# Reading an antibody interface on a bacterial metal-binding protein

The target was a metal-binding protein from Gammaproteobacteria, or possibly one domain of it. Its site centered on a helix bearing both acidic and basic side chains, together with the loops and short strands nearby.

Target sequence: MSSIHGHEVLQMMLDAGESFTTERLIAAIEKRFGHDARFHTCSASDMTAAALVEFLTERGKFIPLEAGFTTSASKICQH

Starting antibody Fv: VH: QVQLVQSGAEVKKPGASVKVSCKAFGYTLTHPFMHWVRQAPGQGLEWVGWIFFGDGLTNYAQKFQGRVTMTRDTSISTAYMELSRLRSDDTAVYYCARPQLGPGLSLIWGQGTMVTVSS VL: DIQMTQSPSSVSASVGDRVTIACRASESVSDDLNWYQQRPGKAPQLLIYAGDSLASGVPSRFSGSGSGTDFTLTINSLQPEDFATYYCQQEYGSDYTFGGGTKLEIK

The two are predicted to dock like this:
């Protein structure tokens, strides 16, 4: 499978309509895209699910909640 | 609460290599990115690259491809940046920085390591 | 490689003034734009991330605006501790380039 854009992960979170912890999000990504999947954005490539989640966190793509985080459509960039 | 402590100043001759360390102290963090940024005397900031502690994935600025190597040792919470084939314009303070999450994002910076390259 | 141009390169202002600093990217960087403050002899500190998000612990007199290619850092009611050099940085491209800096000095 070719590399998966991080936008698809943000879209998956929106479609699920629930909040996540880091561990739950990694598990959801692996269930949806496979354990061995690799991810990219415009500014980084060859990331595992764990690396991607931390990368998106650093870029402010998640909205913090009391017991986890969510995202919004405004956090998804267009290329 | 997290603190980054870098190795001491280095003086090198052109053509040598330097390896700077950056050790994290404080509570355990998940697998964060560690960024390296340099600043030549009297000049602006320049991004060198990052390493992801979780699996060692790196991303280097194009200018440093082939001369920089970033590694980490998770057992001692330490990141390393090695720069080879040094030249005088590599003289700079080298900083490590990592994200810290709270109500908003912040960055924790090391104190900086001066690397001087002179004949 | 995405070039970041800051203006002005320096500005002289008084305590209490409002100052704006501009940053222009050579191509769109979406909102992947950070602002940093660096006091003399110190490491930089993050002020603004994602174009307009205030970093943790940063006073509300700092604000960021803009998207795409044109970004602005605004400092309302300057304080003595705000006299420093300010840098923008894009993280959209593969190299995370900084602007050349803007030195803010006491008039």
């Amino acid at each position: 499978m070719s590399s998966i854009h991080g936008h698809e992960v943000l879209q998956m979170m929106l479609d699920a309509g629930e909040s996540f912890t880091t561990e739950r999000l990694i598990a959801a990504i692996e269930k949806r895209f496979g354990h061995d999947a690799r991810f990219h954005t415009c500014s980084a490539s060859d990331m595992t699910a764990a690396a991607l989640v931390e990368f998106l966190t650093e870029r402010g793509k998640f909205i913090p909640l009391e017991a986890g985080f969510t995202t919004s459509a405004s956090k998804i960039c267009q290329h | 609460q997290v603190q980054l402590v870098q190795s001491g100043a280095e003086v090198k001759k052109p053509g040598a290599s330097v390896k700077v360390s950056c050790k994290a102290f404080g509570y355990t963090l998940t697998h964060p990115f560690m960024h390296w940024v340099r600043q030549a005397p009297g000049q602006g900031l320049e991004w060198v690259g990052w390493i992801f502690f979780g699996d060692g994935l790196t991303n280097y600025a194009q200018k440093f491809q082939g001369r920089v190597t970033m590694t980490r040792d998770t057992s001692i919470s330490t990141a390393y940046m090695e720069l080879s084939r040094l030249r005088s314009d590599d003289t700079a303070v080298y900083y490590c920085a990592r994200p810290q999450l709270g109500p908003g994002l912040s960055l924790i910076w090391g104190q900086g390591t001066m690397v001087t390259v002179s004949s | 490689d995405i070039q970041m141009t800051q203006s002005p390169s320096s500005v002289s202002a008084s305590v209490g003034d409002r100052v704006t600093i501009a940053c222009r990217a050579s191509e769109s960087v979406s909102d992947d734009l950070n602002w940093y403050q660096q006091r003399p002899g110190k490491a930089p500190q993050l002020l603004i991330y994602a174009g307009d998000s205030l970093a943790s612990g940063v006073p509300s007199r700092f604000s960021g605006s803009g998207s795409g290619t044109d970004f602005t850092l605004t400092i309302n009611s300057l304080q003595p501790e705000d006299f420093a050099t300010y840098y923008c940085q894009q993280e959209y491209g593969s190299d995370y380039t900084f602007g050349g800096g803007t030195k803010l000095e006491i008039k």

All structures and binding outcomes here were computed, and none was measured in the lab. Residues are numbered sequentially along each chain, not by an antibody scheme. Each variant was built on the best design so far, called the parent, and compared with it.

At the start, VH lay against the target helix from Ala50 to Glu58, while VL met target Arg59, Cys42 and Ser43.

## The VH loops along the helix

The first variant had glutamate in place of VH Pro103, a CDR-H3 residue with no steady hold on the target. Next to the parent, it was predicted to bind far worse, and it was dropped. No reliable complex could be modelled, so contacts could not explain the loss. Losing proline's rigidity or adding a negative charge may have been costly in this particular background.

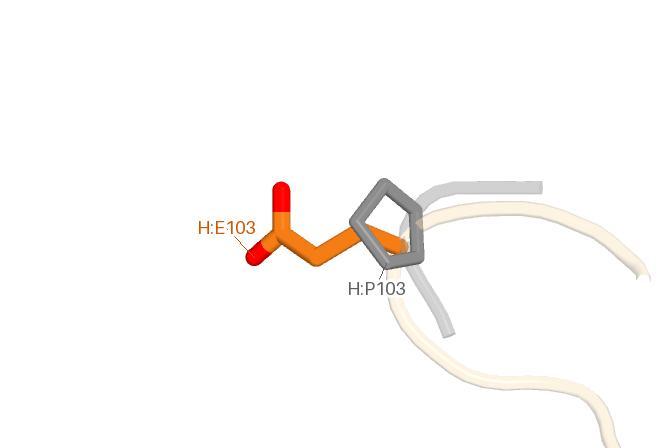
Glutamate (orange) in place of VH Pro103 (gray), laid onto the parent's pose, with no target residue (blue in other close-ups) near enough to draw. These views use one predicted model apiece and draw its polar contacts as dashes; the description keeps to bonds found in a majority of the models.

Next came tyrosine in place of VH Pro99, which rested against target Glu58. Once tyrosine was introduced, the antibody became a tighter binder in the prediction, and this variant became the parent. The tyrosine also lay against Glu58, while VL Tyr96 settled onto target Arg59 and lost a hydrogen bond to the backbone of target Ser43. The larger ring probably filled the space beside the helix better.

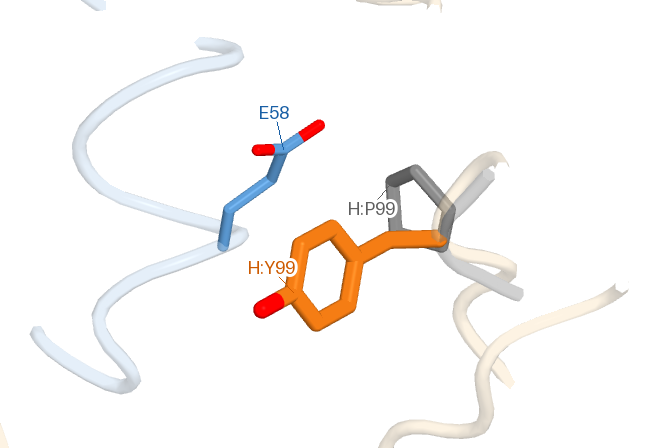
Tyrosine in place of VH Pro99, with target Glu58.

In CDR-H1, leucine was tried in place of VH Phe33, whose ring touched target Ala51, Glu54, Phe55 and Glu58. The mutation was expected to leave the antibody binding less tightly, so phenylalanine stayed. Leucine reached the same residues except Ala51, and VH Trp50 lost contact with target Ala44. In this parent, a broad ring seemed to cover the helix better than a smaller, branched side chain.

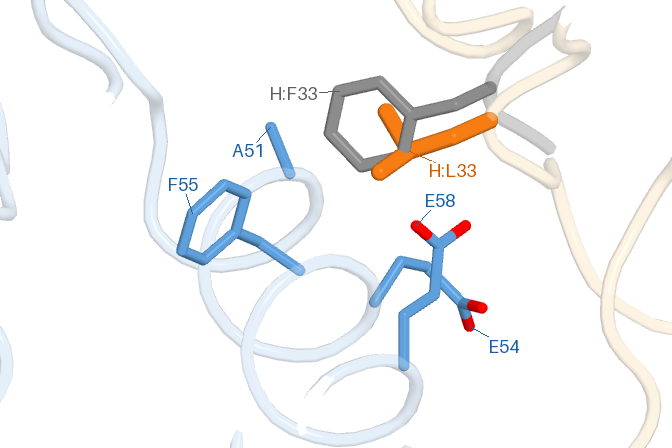
Leucine in place of VH Phe33, with target Ala51, Glu54, Phe55 and Glu58.

## Where VH and VL share the site

One variant combined methionine in place of VH Phe52, asparagine in place of VH Leu57, lysine in place of VH Tyr99 and glutamate in place of VL Tyr96. Phe52 had touched target Ala50, Ala51 and Glu54; Leu57, target Asp46 and Met47; and Tyr99, target Glu58. Tyr96 had hydrogen-bonded to target Ser43 and Arg59.

The computed verdict for binding was severe impairment, and the parent was kept. The variant could not be placed on the target with confidence. Removing three aromatic rings plausibly stripped away too much packing, though no single mutation could be blamed.

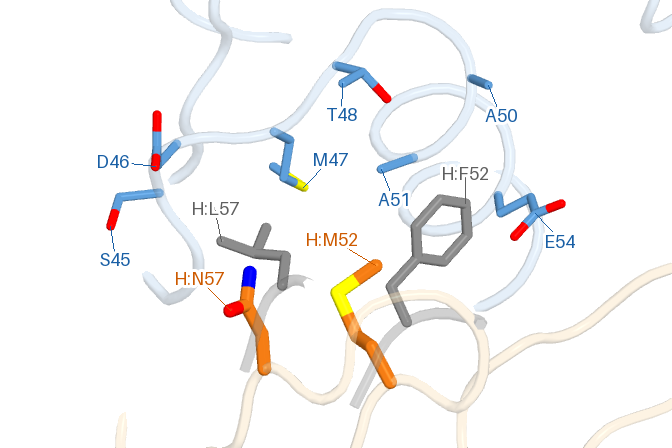
Methionine in place of VH Phe52 and asparagine in place of VH Leu57, with target Asp46, Met47, Ala50, Ala51 and Glu54.

Another carried arginine in place of VH Tyr99, isoleucine in place of VL Glu91 and methionine in place of VL Ser94. The tyrosine had leaned on target Glu58, the glutamate had formed a salt bridge with target Arg59, and the serine had grazed target Cys42 and Ser43. I'd call this set a predicted winner for binding, and it became the parent.

VH Arg99 formed a salt bridge with target Glu54 and touched target Thr57. VL Ile91 gave up the salt bridge to Arg59 but kept the packing and backbone hydrogen bond, while VL Met94 stayed peripheral. A more positive binder may have suited the helix's glutamates, but the mutations were not tested separately.

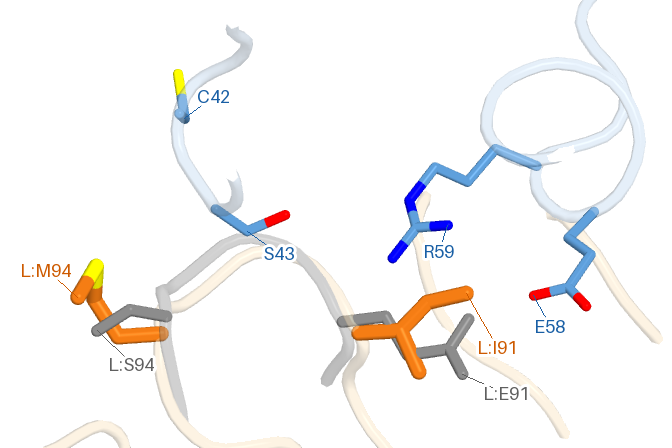
Isoleucine in place of VL Glu91 and methionine in place of VL Ser94, with target Cys42, Ser43, Glu58 and Arg59.

The following variant had threonine in place of VH Phe33, tyrosine in place of VH Arg99 and serine in place of VL Gly93. The phenylalanine had spanned the helix, the arginine had paired with target Glu54, and the glycine had brushed target Ser43. This antibody underperformed the parent in modelled binding and was set aside. VH Thr33 only skimmed target Glu54 and Glu58, and VH Tyr99 returned to Glu58. Losing both ring and salt bridge likely left Glu54 poorly held.

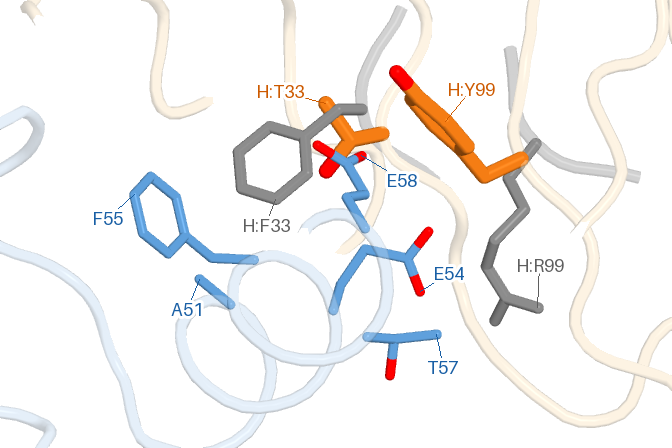
Threonine in place of VH Phe33 and tyrosine in place of VH Arg99, with target Ala51, Glu54, Phe55, Thr57 and Glu58.

Threonine in place of the helix-covering VH Phe33 was then combined with arginine in place of VH Leu57 and aspartate in place of VL Ser30. The leucine had lain against target Asp46 and Met47, and the serine had just reached target His79. Compared with the parent, this variant was predicted to bind worse and was not kept.

VH Arg57 hydrogen-bonded to the backbone of target Ser45 and Asp46, but the threonine again hardly met the helix, and the antibody shifted on the target. The new bonds apparently did not make up for the lost packing.

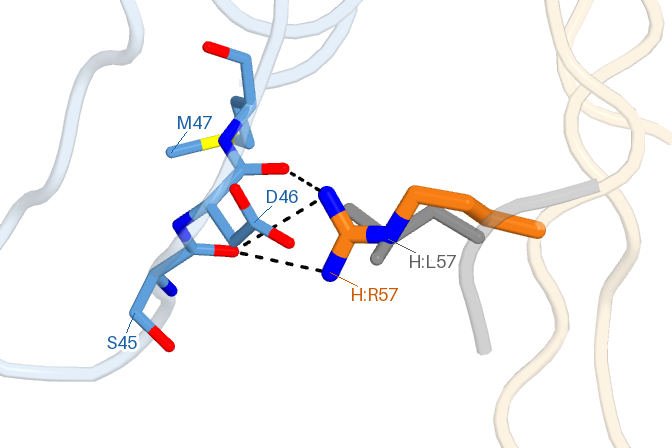
Arginine in place of VH Leu57, with target Ser45, Asp46 and Met47.

## The rim of the site

Lysine was put in place of VH Pro32, which lightly touched target Glu54. With this mutation, the modelled antibody became neither a tighter nor a weaker binder, and the parent stayed. The lysine lay against Glu54 without a salt bridge, and VH His31 reached target Ala50, but VH Phe33 slipped off target Glu58. The gains and the loss may have cancelled.

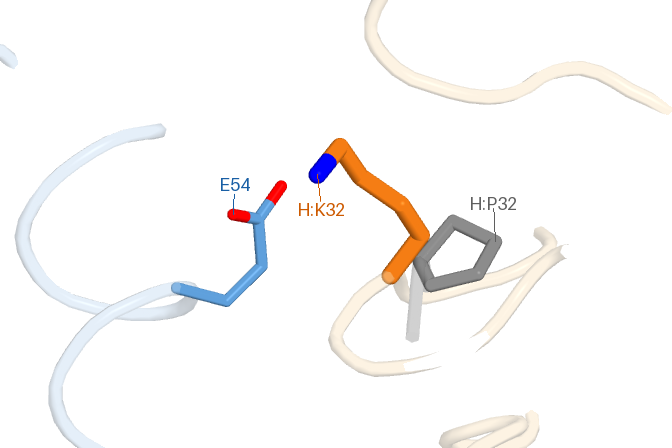
Lysine in place of VH Pro32, with target Glu54.

In CDR-L1, asparagine went in place of VL Asp32, which grazed target Arg59 and Lys61. By prediction, this left the antibody binding about as tightly, and it was not adopted. The asparagine still brushed Arg59, suggesting that the negative charge had contributed little.

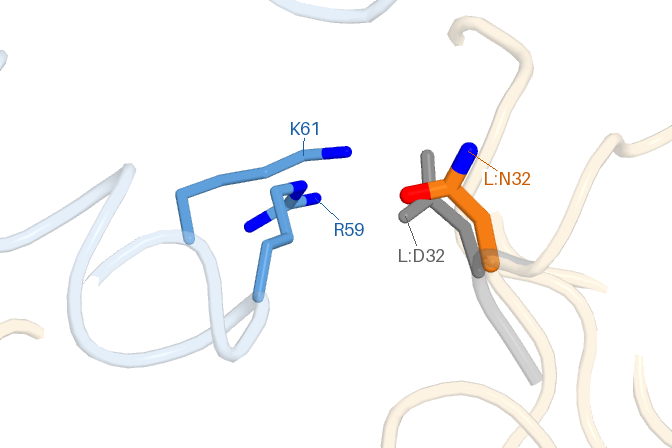
Asparagine in place of VL Asp32, with target Arg59 and Lys61.

In CDR-H2, tyrosine went in place of VH Asp55, which made only glancing contact with target Thr48. The predicted verdict was a large impairment of binding, so aspartate remained. No trustworthy complex emerged to show why, although a bulky ring may have fitted poorly where a small, charged residue had sat.

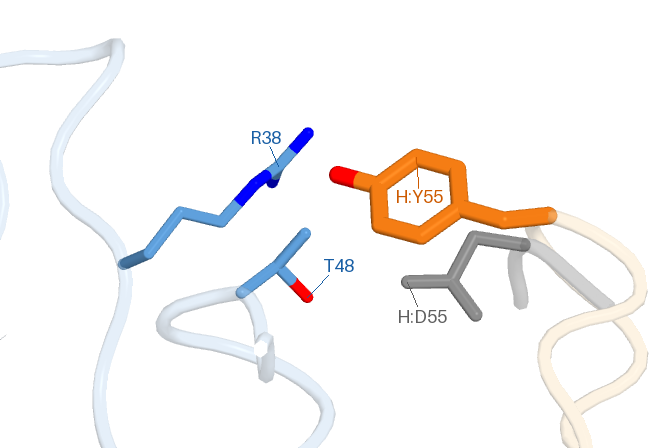
Tyrosine in place of VH Asp55, laid onto the parent's pose, with target Arg38 and Thr48.

## The helix and its flanks

Four VH mutations came together: lysine in place of Pro32, asparagine in place of Leu57, tyrosine in place of Arg99 and glutamate in place of Pro103. Pro32 had grazed target Glu54, Leu57 had covered target Asp46 and Met47, Arg99 had engaged target Glu54 and Thr57, and Pro103 had lacked a steady partner. I'd call the combination a winner for computed binding, and it became the parent.

VH Lys32 now supplied the salt bridge to Glu54, while VH Tyr99 lay against target Glu58. VH Leu101 gained packing against target Thr57 and Pro64, and VH His31 against target Ile26. The new asparagine and glutamate merely brushed target Asp46 and Pro64, respectively.

Moving the positive charge to CDR-H1 may have let the antibody have both a salt bridge and a ring at VH 99. Context evidently mattered, since alone in earlier parents Lys32 had been neutral and Glu103 strongly unfavorable.

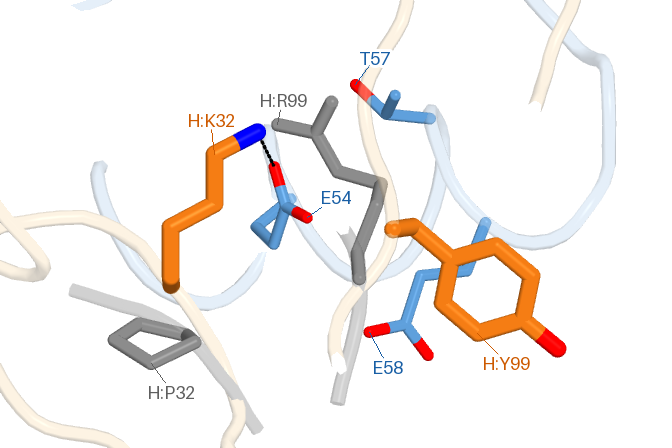
Tyrosine in place of VH Arg99 and lysine in place of VH Pro32, with target Glu54, Thr57 and Glu58.

The next variant had aspartate in place of VH Asn57, lysine in place of VH Tyr99 and aspartate in place of VH Leu101. The asparagine had skimmed target Asp46, the tyrosine had met target Glu58, and the leucine had nestled against target Thr57, Pro64 and Phe69. This antibody fell far short of the parent in predicted binding and was discarded.

Neither aspartate held a steady contact, and the lysine touched Thr57 without forming a salt bridge. Offering a charge to the largely hydrophobic Pro64 and Phe69 patch was one likely cost, though it was not isolated.

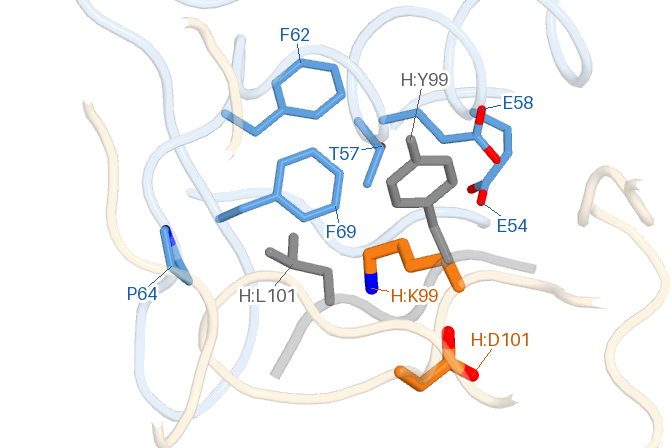
Lysine in place of VH Tyr99 and aspartate in place of VH Leu101, with target Thr57, Glu58, Pro64 and Phe69.

Threonine was then tried alone in place of VH Phe33, which still covered target Ala51, Glu54, Phe55 and Glu58. Next to the parent, the variant was predicted to bind about equally well, and phenylalanine was retained. This time threonine packed against Glu54 and made a backbone hydrogen bond to it. VH Phe52 also regained Glu54, although some contacts on the flanks were lost. The changed surroundings, perhaps the neighboring VH Lys32, seemed to make the ring dispensable.

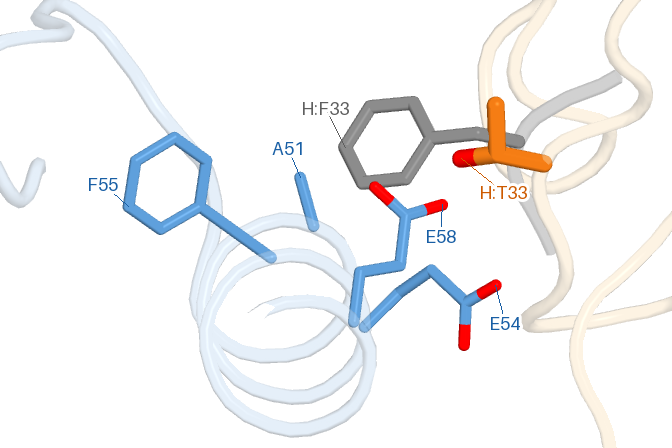
Threonine in place of VH Phe33, with target Ala51, Glu54, Phe55 and Glu58.

Phenylalanine went in place of VH Leu101, the residue against target Thr57, Pro64 and Phe69. Once it was introduced, computed binding became neither clearly tighter nor weaker, and leucine stayed. The ring kept those contacts and added target Phe62, so the patch appeared to accept either hydrophobic side chain without rewarding extra size.

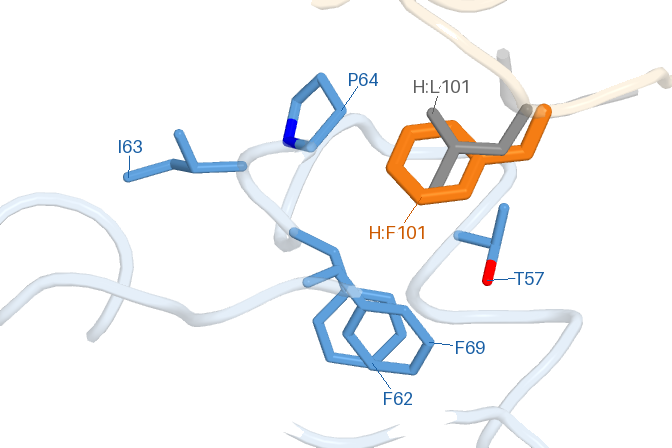
Phenylalanine in place of VH Leu101, with target Thr57, Phe62, Ile63, Pro64 and Phe69.

In CDR-L3, phenylalanine went in place of VL Tyr92, which touched target Cys42 and hydrogen-bonded through its backbone to target Ser43. The mutation was expected to leave binding about as tight, and it was not carried forward. The Cys42 contact disappeared but the backbone bond survived, implying that the hydroxyl mattered little.

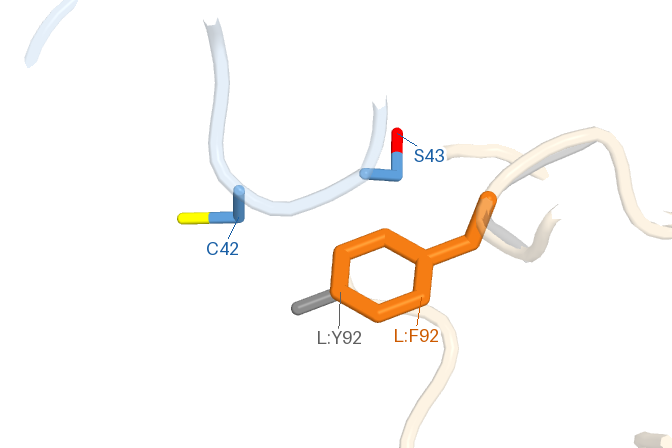
Phenylalanine in place of VL Tyr92, with target Cys42 and Ser43.

## The whole interface

The best design carried Lys32, Asn57, Tyr99 and Glu103 in VH, with Ile91 and Met94 in VL. It was predicted to bind far better than the start, and its interface was modelled with confidence.

Its sequence: VH: QVQLVQSGAEVKKPGASVKVSCKAFGYTLTHKFMHWVRQAPGQGLEWVGWIFFGDGNTNYAQKFQGRVTMTRDTSISTAYMELSRLRSDDTAVYYCARYQLGEGLSLIWGQGTMVTVSS VL: DIQMTQSPSSVSASVGDRVTIACRASESVSDDLNWYQQRPGKAPQLLIYAGDSLASGVPSRFSGSGSGTDFTLTINSLQPEDFATYYCQQIYGMDYTFGGGTKLEIK

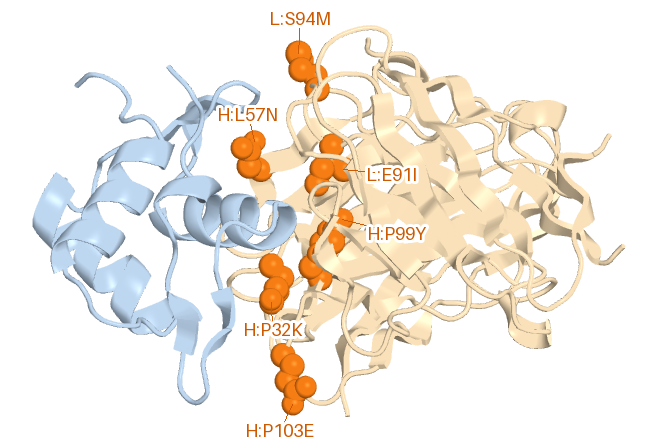
The whole final complex, with the target pale blue, the binder pale orange and side chains that differ from the start as orange spheres.

The predictions favored a binder that covered the target helix and answered target Glu54 with a positive side chain, either lysine at VH 32 or arginine at VH 99. The best arrangement used the lysine and surrounded target Glu58 with VH Tyr99, Leu105 and the hydrogen-bonding His35. Aromatic rings at VH 33 and 52 covered the adjoining helix surface, although threonine could serve at 33 in the final background.

On the flanks, they favored leucine or phenylalanine at VH 101 against target Pro64 and Phe69. Target Arg59 was held by packing and hydrogen bonds from VL Ile91 and Tyr96 without needing a salt bridge, and target Ser43 by the backbone of VL 92, where either ring served.

They disfavored tyrosine at VH 55, removing several interface rings at once, and the combinations carrying lysine at VH 99 or aspartate at VH 101. Shrinking VH 33 or placing glutamate at VH 103 was tolerated only in some backgrounds, so each mutation had to be judged together with its parent.